# A nanobody against a Blastocystis trafficking protein

Let's begin with a glutamate. It sits on a strand of our target, a trafficking protein particle complex subunit from Blastocystis, with basic residues nearby and several nanobody side chains gathered around it. Every structure and binding effect you will see, however plausible, is computed rather than measured.

Here is the target, possibly just one domain: MEDQPSTISAELLSLTYGAFISQIVKDYEDVTEINKQIDLLGYNMGLRLVEDYLSKTHTRGIKSFQATCQDVASKAFPMYTGVEASVENWNSDEQSCILRFTNNPLTLYVEIPDELKGIHYSGVYCGVIRGALEMIHMKVECVFKEDMLLGAPANEIKIRFIEYLDDSTQYMLDDE

And here is the starting nanobody: EVQLVESGGGLVQAGGSLRLSCVASGIDISNDYLAWYRQPPGNERDWVATIDDDKIYYADSVKGRFTVSRDNAKNTLYLQMNSLEPEDTATYYCWDQIVQIWGQGTLVTVSS

Folding the sequences together gives this model.
Amino acid sequence: MEDQPSTISAELLSLTYGAFISQIVKDYEDVTEINKQIDLLGYNMGLRLVEDYLSKTHTRGIKSFQATCQDVASKAFPMYTGVEASVENWNSDEQSCILRFTNNPLTLYVEIPDELKGIHYSGVYCGVIRGALEMIHMKVECVFKEDMLLGAPANEIKIRFIEYLDDSTQYMLDDE
Amino acid sequence: EVQLVESGGGLVQAGGSLRLSCVASGIDISNDYLAWYRQPPGNERDWVATIDDDKIYYADSVKGRFTVSRDNAKNTLYLQMNSLEPEDTATYYCWDQIVQIWGQGTLVTVSS
């Protein structure tokens, strides 16, 4: 168990996220606009994180949506957050699954003030997933179903596949 | 106060048509990532359609029968439902993915 690199990355991520949230709150008056900026922050992070992920894992192509969701849970989540997630309730008819995780690293190292009523602190995860998958040409929707910050026993995000984007066929070179 | 309010639901015979509206207040939906979902009685909410900017995506079960549009001047999202089937019976919800808010829903009942 090596705590130096992983701990430093998670702490830096939490501090950076906390700083961004603080700046967003200062710049915007309306909770709804703050939540839009949190989503935008996540989306932009996702675009960057997927490039880093593909570089570090030497991934040469993108598999099916199901295989991608497994990679998000078992590889990307531990790599960037230090927390393992699981893909549950796979539904092949509607092409959806539940991403479940029992720790929220964004809140483990940086405390976000409770007085900011209505702000969706965990909403950044939905943005990140959407941006990352769009970068690899998968249009998805993410519904935050359960949030531990709101008292749930775990965090649950439903990820639903919508469509491959126009140039995604070049990434489906294998068994698709 | 931010609200999404659906309307236009009702009882219709199979083969009929309905137009649903989702009026937003307290939030500008002109560039938002909006979706229609529906919840059949005793079931989970199912995705129906999404509009992201000017791109529109439909679930396979509604393609060719349902049409989404957005009127930015009225801050309103529409769902035109044609060739309705009893399986379309559900409470229809408007959803904004960006801020993760739901409307209160409007009931559509399609009789055989």
């Amino acid at each position: 168990m090596e705590d130096q690199p992983s701990t430093i990355s998670a702490e830096l991520l939490s501090l950076t996220y906390g700083a961004f949230i603080s700046q967003i709150v200062k710049d915007y008056e309306d909770v709804t606009e703050i939540n839009k900026q949190i989503d935008l922050l996540g989306y932009n992070m996702g675009l960057r994180l997927v490039e880093d992920y593909l570089s570090k894992t030497h991934t040469r192509g993108i598999k099916s949506f199901q295989a991608t969701c497994q990679d998000v849970a078992s590889k990307a989540f531990p790599m960037y957050t230090g927390v393992e997630a699981s893909v549950e309730n796979w539904n092949s008819d509607e092409q959806s699954c539940i991403l479940r995780f029992t720790n929220n690293p964004l809140t483990l190292y940086v405390e976000i003030p409770d007085e900011l009523k209505g702000i969706h602190y965990s909403g950044v995860y939905c943005g990140v997933i959407r941006g990352a998958l769009e970068m690899i040409h998968m249009k998805v929707e993410c519904v935050f179903k359960e949030d531990m910050l709101l008292g749930a026993p775990a965090n649950e995000i439903k990820i639903r596949f919508i469509e491959y984007l126009d140039d995604s066929t070049q990434y489906m070179l294998d068994d698709e | 106060e931010v609200q999404l309010v659906e309307s236009g639901g009702g009882l219709v015979q199979a083969g009929g048509s309905l137009r649903l509206s989702c009026v937003a207040s307290g939030i500008d939906i002109s560039n938002d990532y909006l979706a229609w979902y529906r919840q059949p009685p005793g079931n989970e909410r199912d995705w129906v359609a999404t509009i992201d900017d000017d791109k529109i995506y439909y679930a396979d079960s509604v393609k060719g029968r349902f049409t989404v549009s957005r009127d930015n001047a009225k801050n309103t999202l529409y769902l035109q439902m044609n060739s309705l089937e009893p399986e379309d019976t559900a409470t229809y919800y408007c959803w904004d993915q960006i801020v993760q808010i739901w409307g209160q829903g409007t009931l559509v009942t399609v009789s055989s």

Numbering runs sequentially along each chain, without an antibody scheme. Our glutamate is the target's E141. We compare each variant with the working design, the best so far, and the residues we replace always belong to the nanobody.

## Y57F and Q97R

Y57, in CDR2, rests on target K139, I162 and E163. Q97, in CDR3, touches target E141 and hydrogen-bonds to the C142 backbone. Against this target, the variant is predicted to bind far worse. No reliable pose emerges, so we cannot blame either replacement individually.

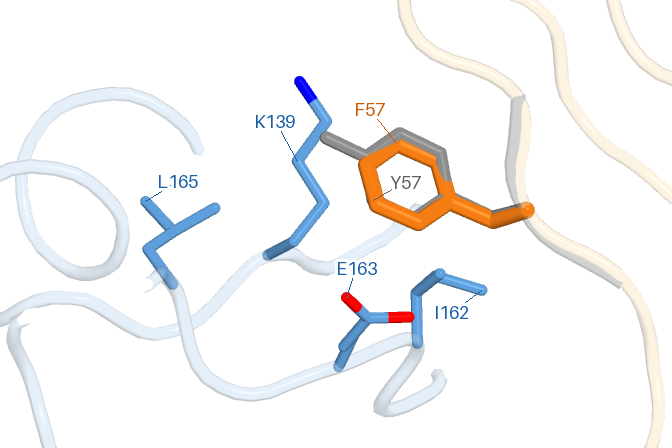
Y57F overlaid on the earlier pose near K139, I162, E163 and L165, with the old side chain gray, the new orange and target residues blue. In every panel, a dashed line is a polar contact in that particular model; the text goes by what most predictions agree on, which may be fewer bonds.

## Q100Y

Q100, in CDR3, hydrogen-bonds to the target backbone at C142 and F144. With tyrosine here, predicted recognition is far poorer. The placement is uncertain; perhaps this version of the nanobody cannot accommodate the ring.

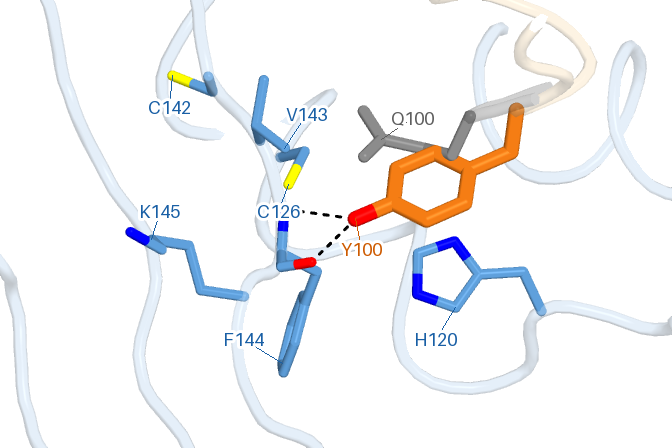
Q100Y near target H120, C142, V143 and F144.

## T50Y and I98H

T50, in CDR2, hydrogen-bonds to target E141, while I98, in CDR3, leans on the helix at target K36 and D39. The prediction: a worse binder. We have no trustworthy pose, though crowding by tyrosine or lost hydrophobic packing could contribute.

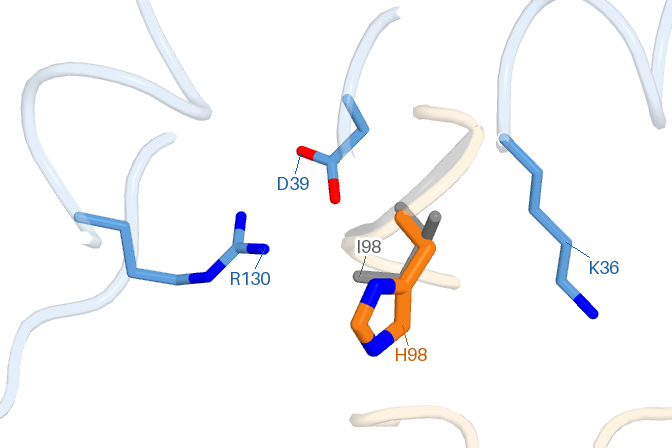
I98H near target K36, D39 and R130.

## T50D and Y57F

Again we replace T50, beside target E141, now together with Y57, which lies over target K139, I162 and E163. In silico, affinity falls steeply. The geometry is unresolved, but aspartate would plausibly repel that glutamate.

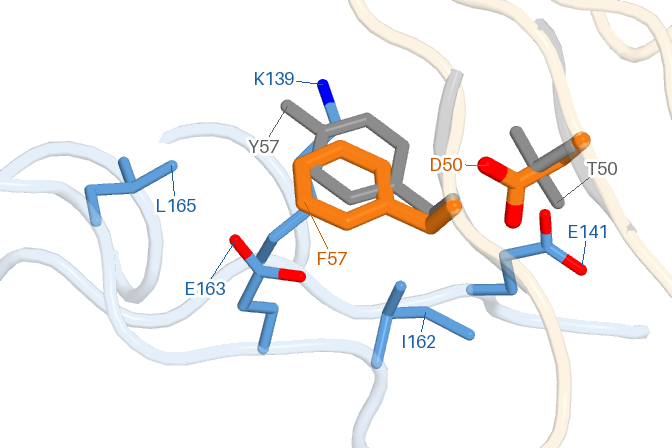
T50D and Y57F overlaid on the earlier pose near target K139, E141 and I162.

## K55G

K55, in CDR2, has no consistent contact with the target. This variant is predicted to be a worse binder, and its pose is unclear. Contacts don't explain that; glycine may loosen the loop.

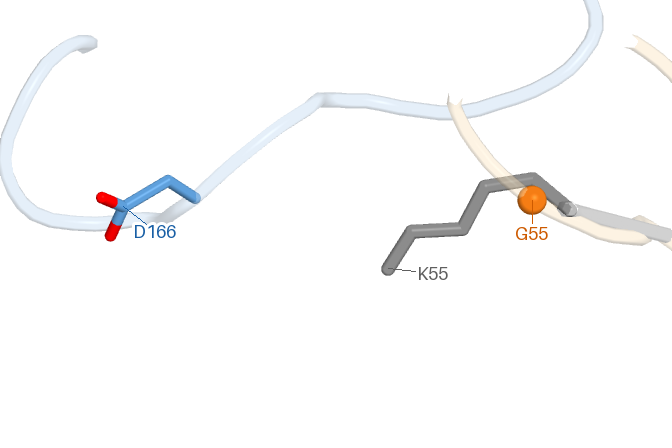
K55G near target D166.

## D28E and A35P

Both sit in CDR1: D28 makes a backbone hydrogen bond with target K36, and A35 grazes target E141. Modelled recognition is much poorer, with no dependable pose. Proline might distort the nanobody's backbone, but we haven't isolated it.

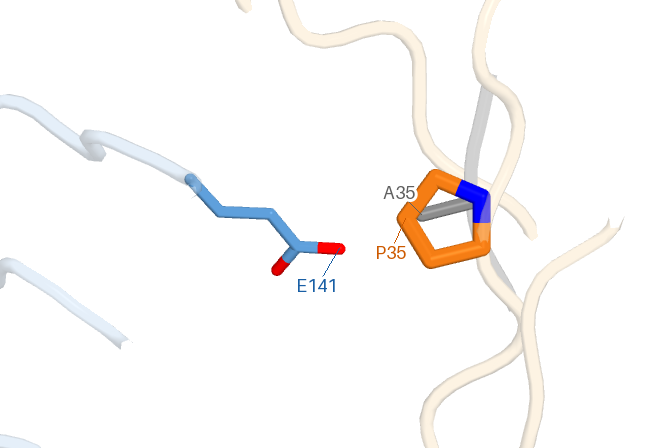
A35P near target E141.

## A35R and I98T

Now we pair A35, at the fringe of target E141, with I98, against target K36 and D39. The forecast: a far worse binder. Arginine near glutamate sounds attractive, yet no convincing complex forms. It may lack room, or threonine may pack less well.

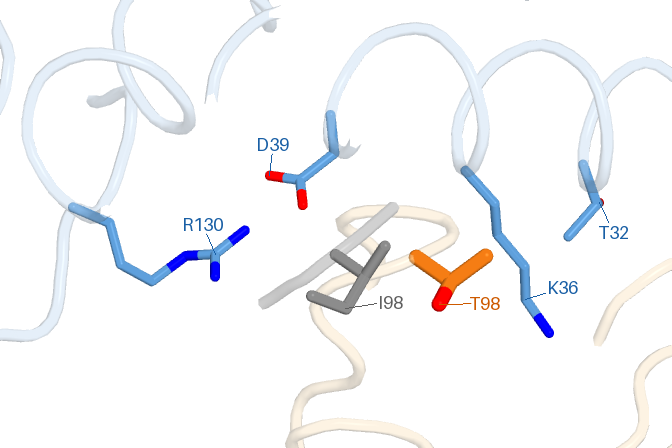
I98T overlaid on the earlier pose near target T32, K36, D39 and R130.

## G26A and W95Y

G26, in CDR1, makes no lasting contact, whereas W95, in CDR3, covers target E141, C142 and V143. Computed affinity drops sharply. Without a firm pose, we can only suspect reduced coverage of the strand or lost glycine flexibility.

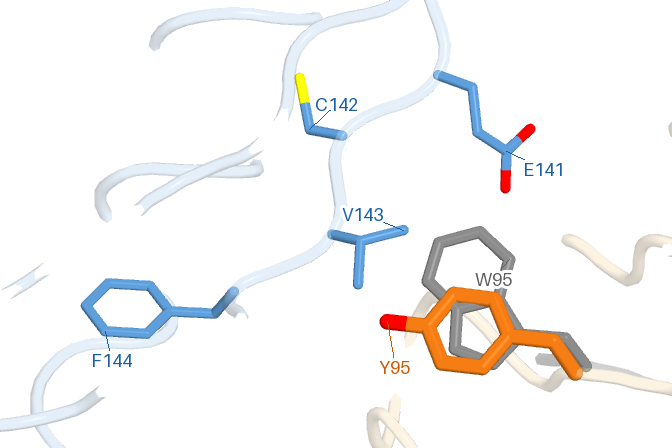
W95Y near target E141, C142, V143 and F144.

## Y57Q and Q100W

Here we replace the ring on target K139, I162 and E163, and the glutamine bonded to the target's C142 and F144 backbone. We expect this variant to bind the target far less well. Its position is undetermined; losing one ring or fitting in the other could be costly.

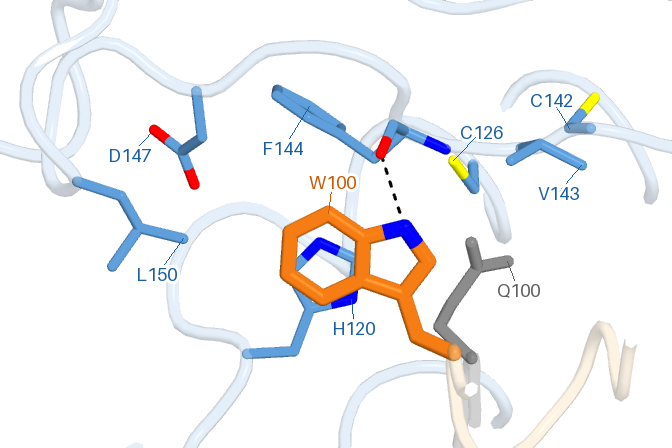
Q100W near target H120, C142, V143 and F144.

## I27P

I27, in CDR1, lies against target T32 and K36. With proline, predicted recognition is better, and this becomes the working design. P27 has no persistent contact here, so direct packing doesn't explain the gain. Perhaps it stiffens the loop helpfully.

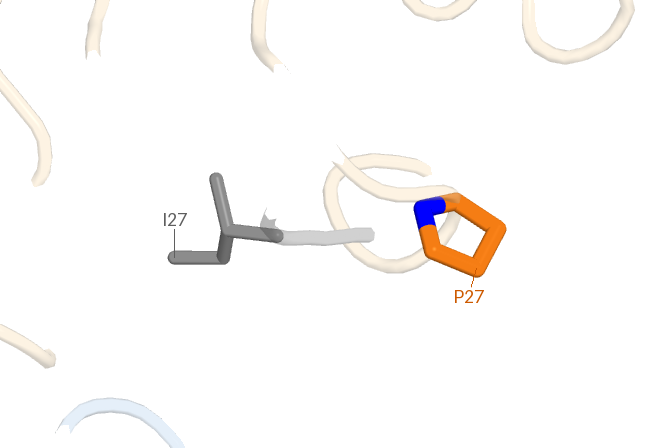
I27P, with the old binder overlaid on the new pose and no target residue near enough to draw.

## Y33E and Y57F

Y33, in CDR1, touches target R130, K139 and E141, hydrogen-bonding to E141 and the V140 backbone. Y57 still rests on target K139, I162 and E163. The prediction: a better binder, so we carry both replacements forward.

E33 forms salt bridges with target R130 and K139, although it also approaches E141's negative charge. F57 keeps the tyrosine's partners and adds target L165, while the nanobody's Q97 now touches R130. Charge pairing and hydrophobic packing both look helpful, but we cannot divide the credit, and both earlier variants containing F57 fared badly.

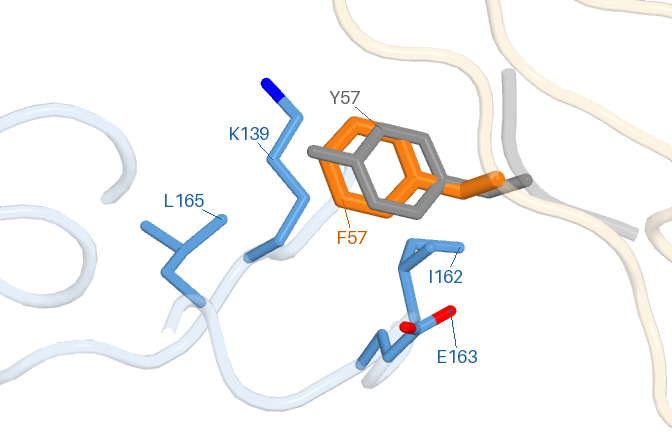
Y57F near target K139, I162, E163 and L165.

## D28A and F57S

D28 has its backbone hydrogen bond with target K36, and F57 spans target K139, I162, E163 and L165. In silico, affinity declines greatly. A28 only brushes K36, and S57 scarcely reaches I162 and E163. Serine probably leaves that patch uncovered, though either loss could matter.

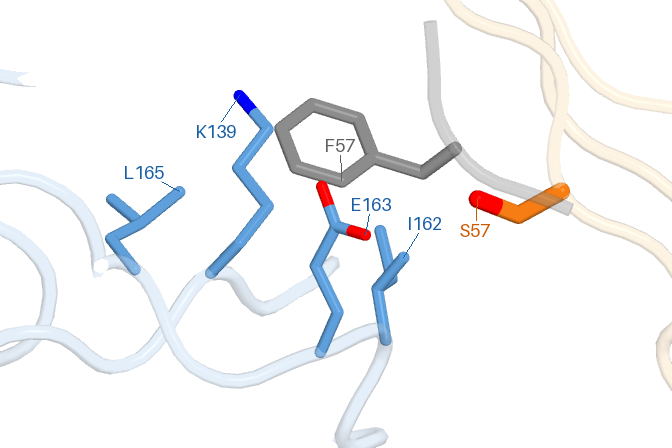
F57S near target K139, I162, E163 and L165.

## P27H and Q97E

In the working design, P27 now touches target T32, while Q97 meets target R130 and hydrogen-bonds to the C142 backbone. For this target, the variant is a far worse predicted binder. No pose is credible. Glutamate could suffer near the target's acidic residues, but histidine's part is unknown.

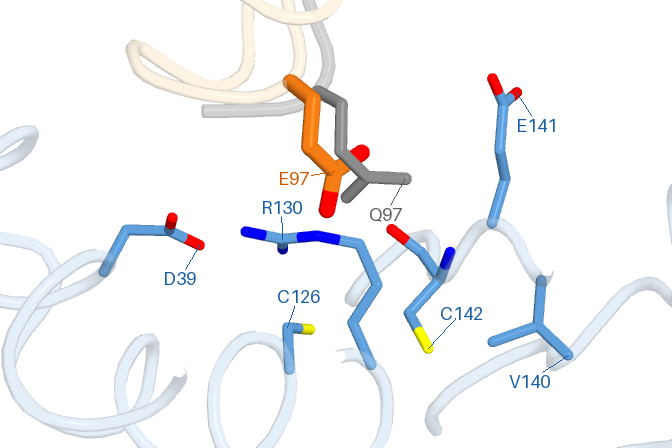
Q97E overlaid on the earlier pose near target D39, R130, E141 and C142.

## P27I and Q100Y

We restore isoleucine where P27 touches target T32, and revisit Q100, bonded to the target backbone at C142 and F144. Modelled recognition is better, giving us a new working design.

I27 regains target K36. Y100 lies against target H120, V143 and F144, keeping the backbone bond to F144. Elsewhere, the nanobody's W95 gains a hydrogen bond to E141 as T50 loses its own, and E33 no longer sits close to that glutamate.

Remember that Q100Y alone fared far worse. This variant differs from that one only by Y33E and Y57F, so the ring's value appears to depend on its surroundings.

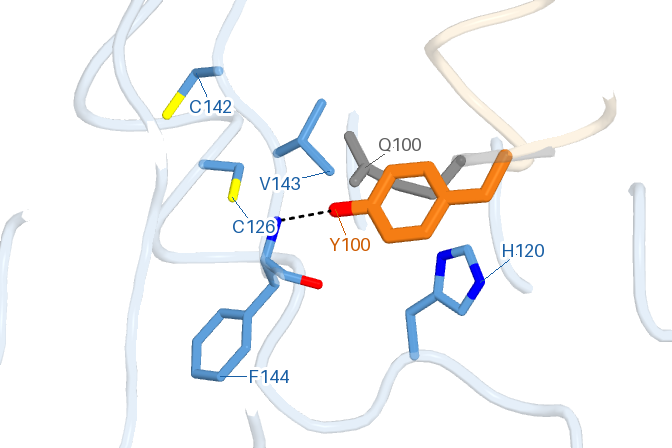
Q100Y near target H120, C142, V143 and F144.

## E33M and Q97F

E33 bridges target R130 and K139, with E134 nearby, and Q97 now rests on target E141. The computed result: a far worse binder, with no settled pose. Methionine cannot form those salt bridges, and phenylalanine may suit this charged area poorly.

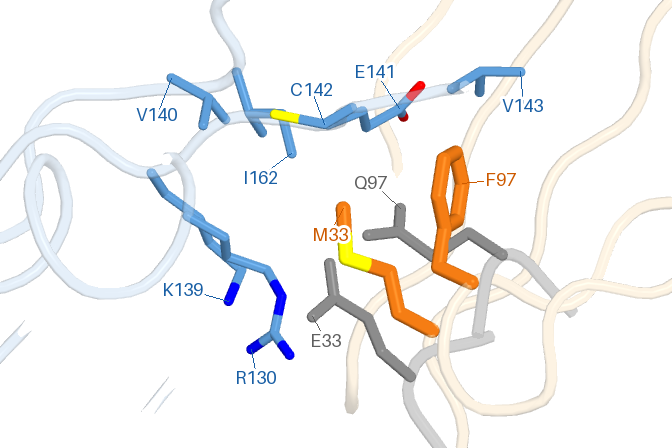
E33M and Q97F near target R130, K139, E141 and C142.

## What this target wants

Our best design carries Y33E, Y57F and Q100Y, with position 27 back at isoleucine. It is predicted to bind far better than the start, with moderate confidence in its interface.

Here is its sequence: EVQLVESGGGLVQAGGSLRLSCVASGIDISNDELAWYRQPPGNERDWVATIDDDKIFYADSVKGRFTVSRDNAKNTLYLQMNSLEPEDTATYYCWDQIVYIWGQGTLVTVSS

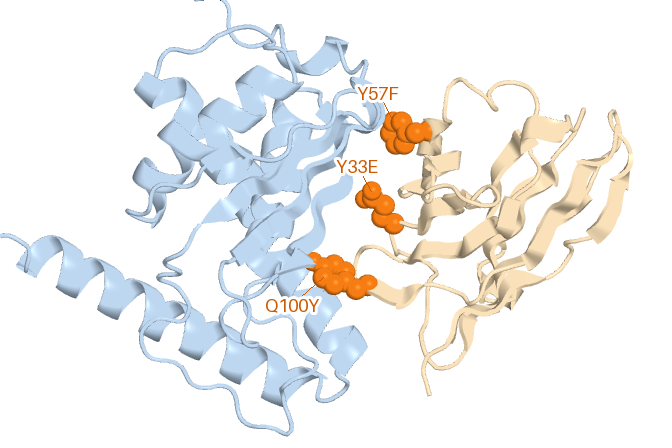
The final complex, target pale blue and nanobody pale orange, with side chains changed from the start as orange spheres.

The predictions favor acidic nanobody residues facing the target's positive charges: E33 toward R130 and K139, D52 toward K139, and D32 toward K36. Target E141 takes hydrogen bonds from neutral partners, the nanobody's Y37 and W95.

Around that center, they favor rings: F57 over target I162 and L165, framework W47 on target R160 and I162, and, in this background, Y100 against target H120, V143 and F144. The nanobody's I27, I98 and V99 supply aliphatic packing along the target helix around K36.

They argue against small or polar replacements at 57, bulk or acid at 50, glycine at 55, and disturbing A35, W95, Q97 or I98. Most of those warnings come from paired replacements without reliable poses, so hold them loosely, and reassess a replacement whenever the rest of the interface changes.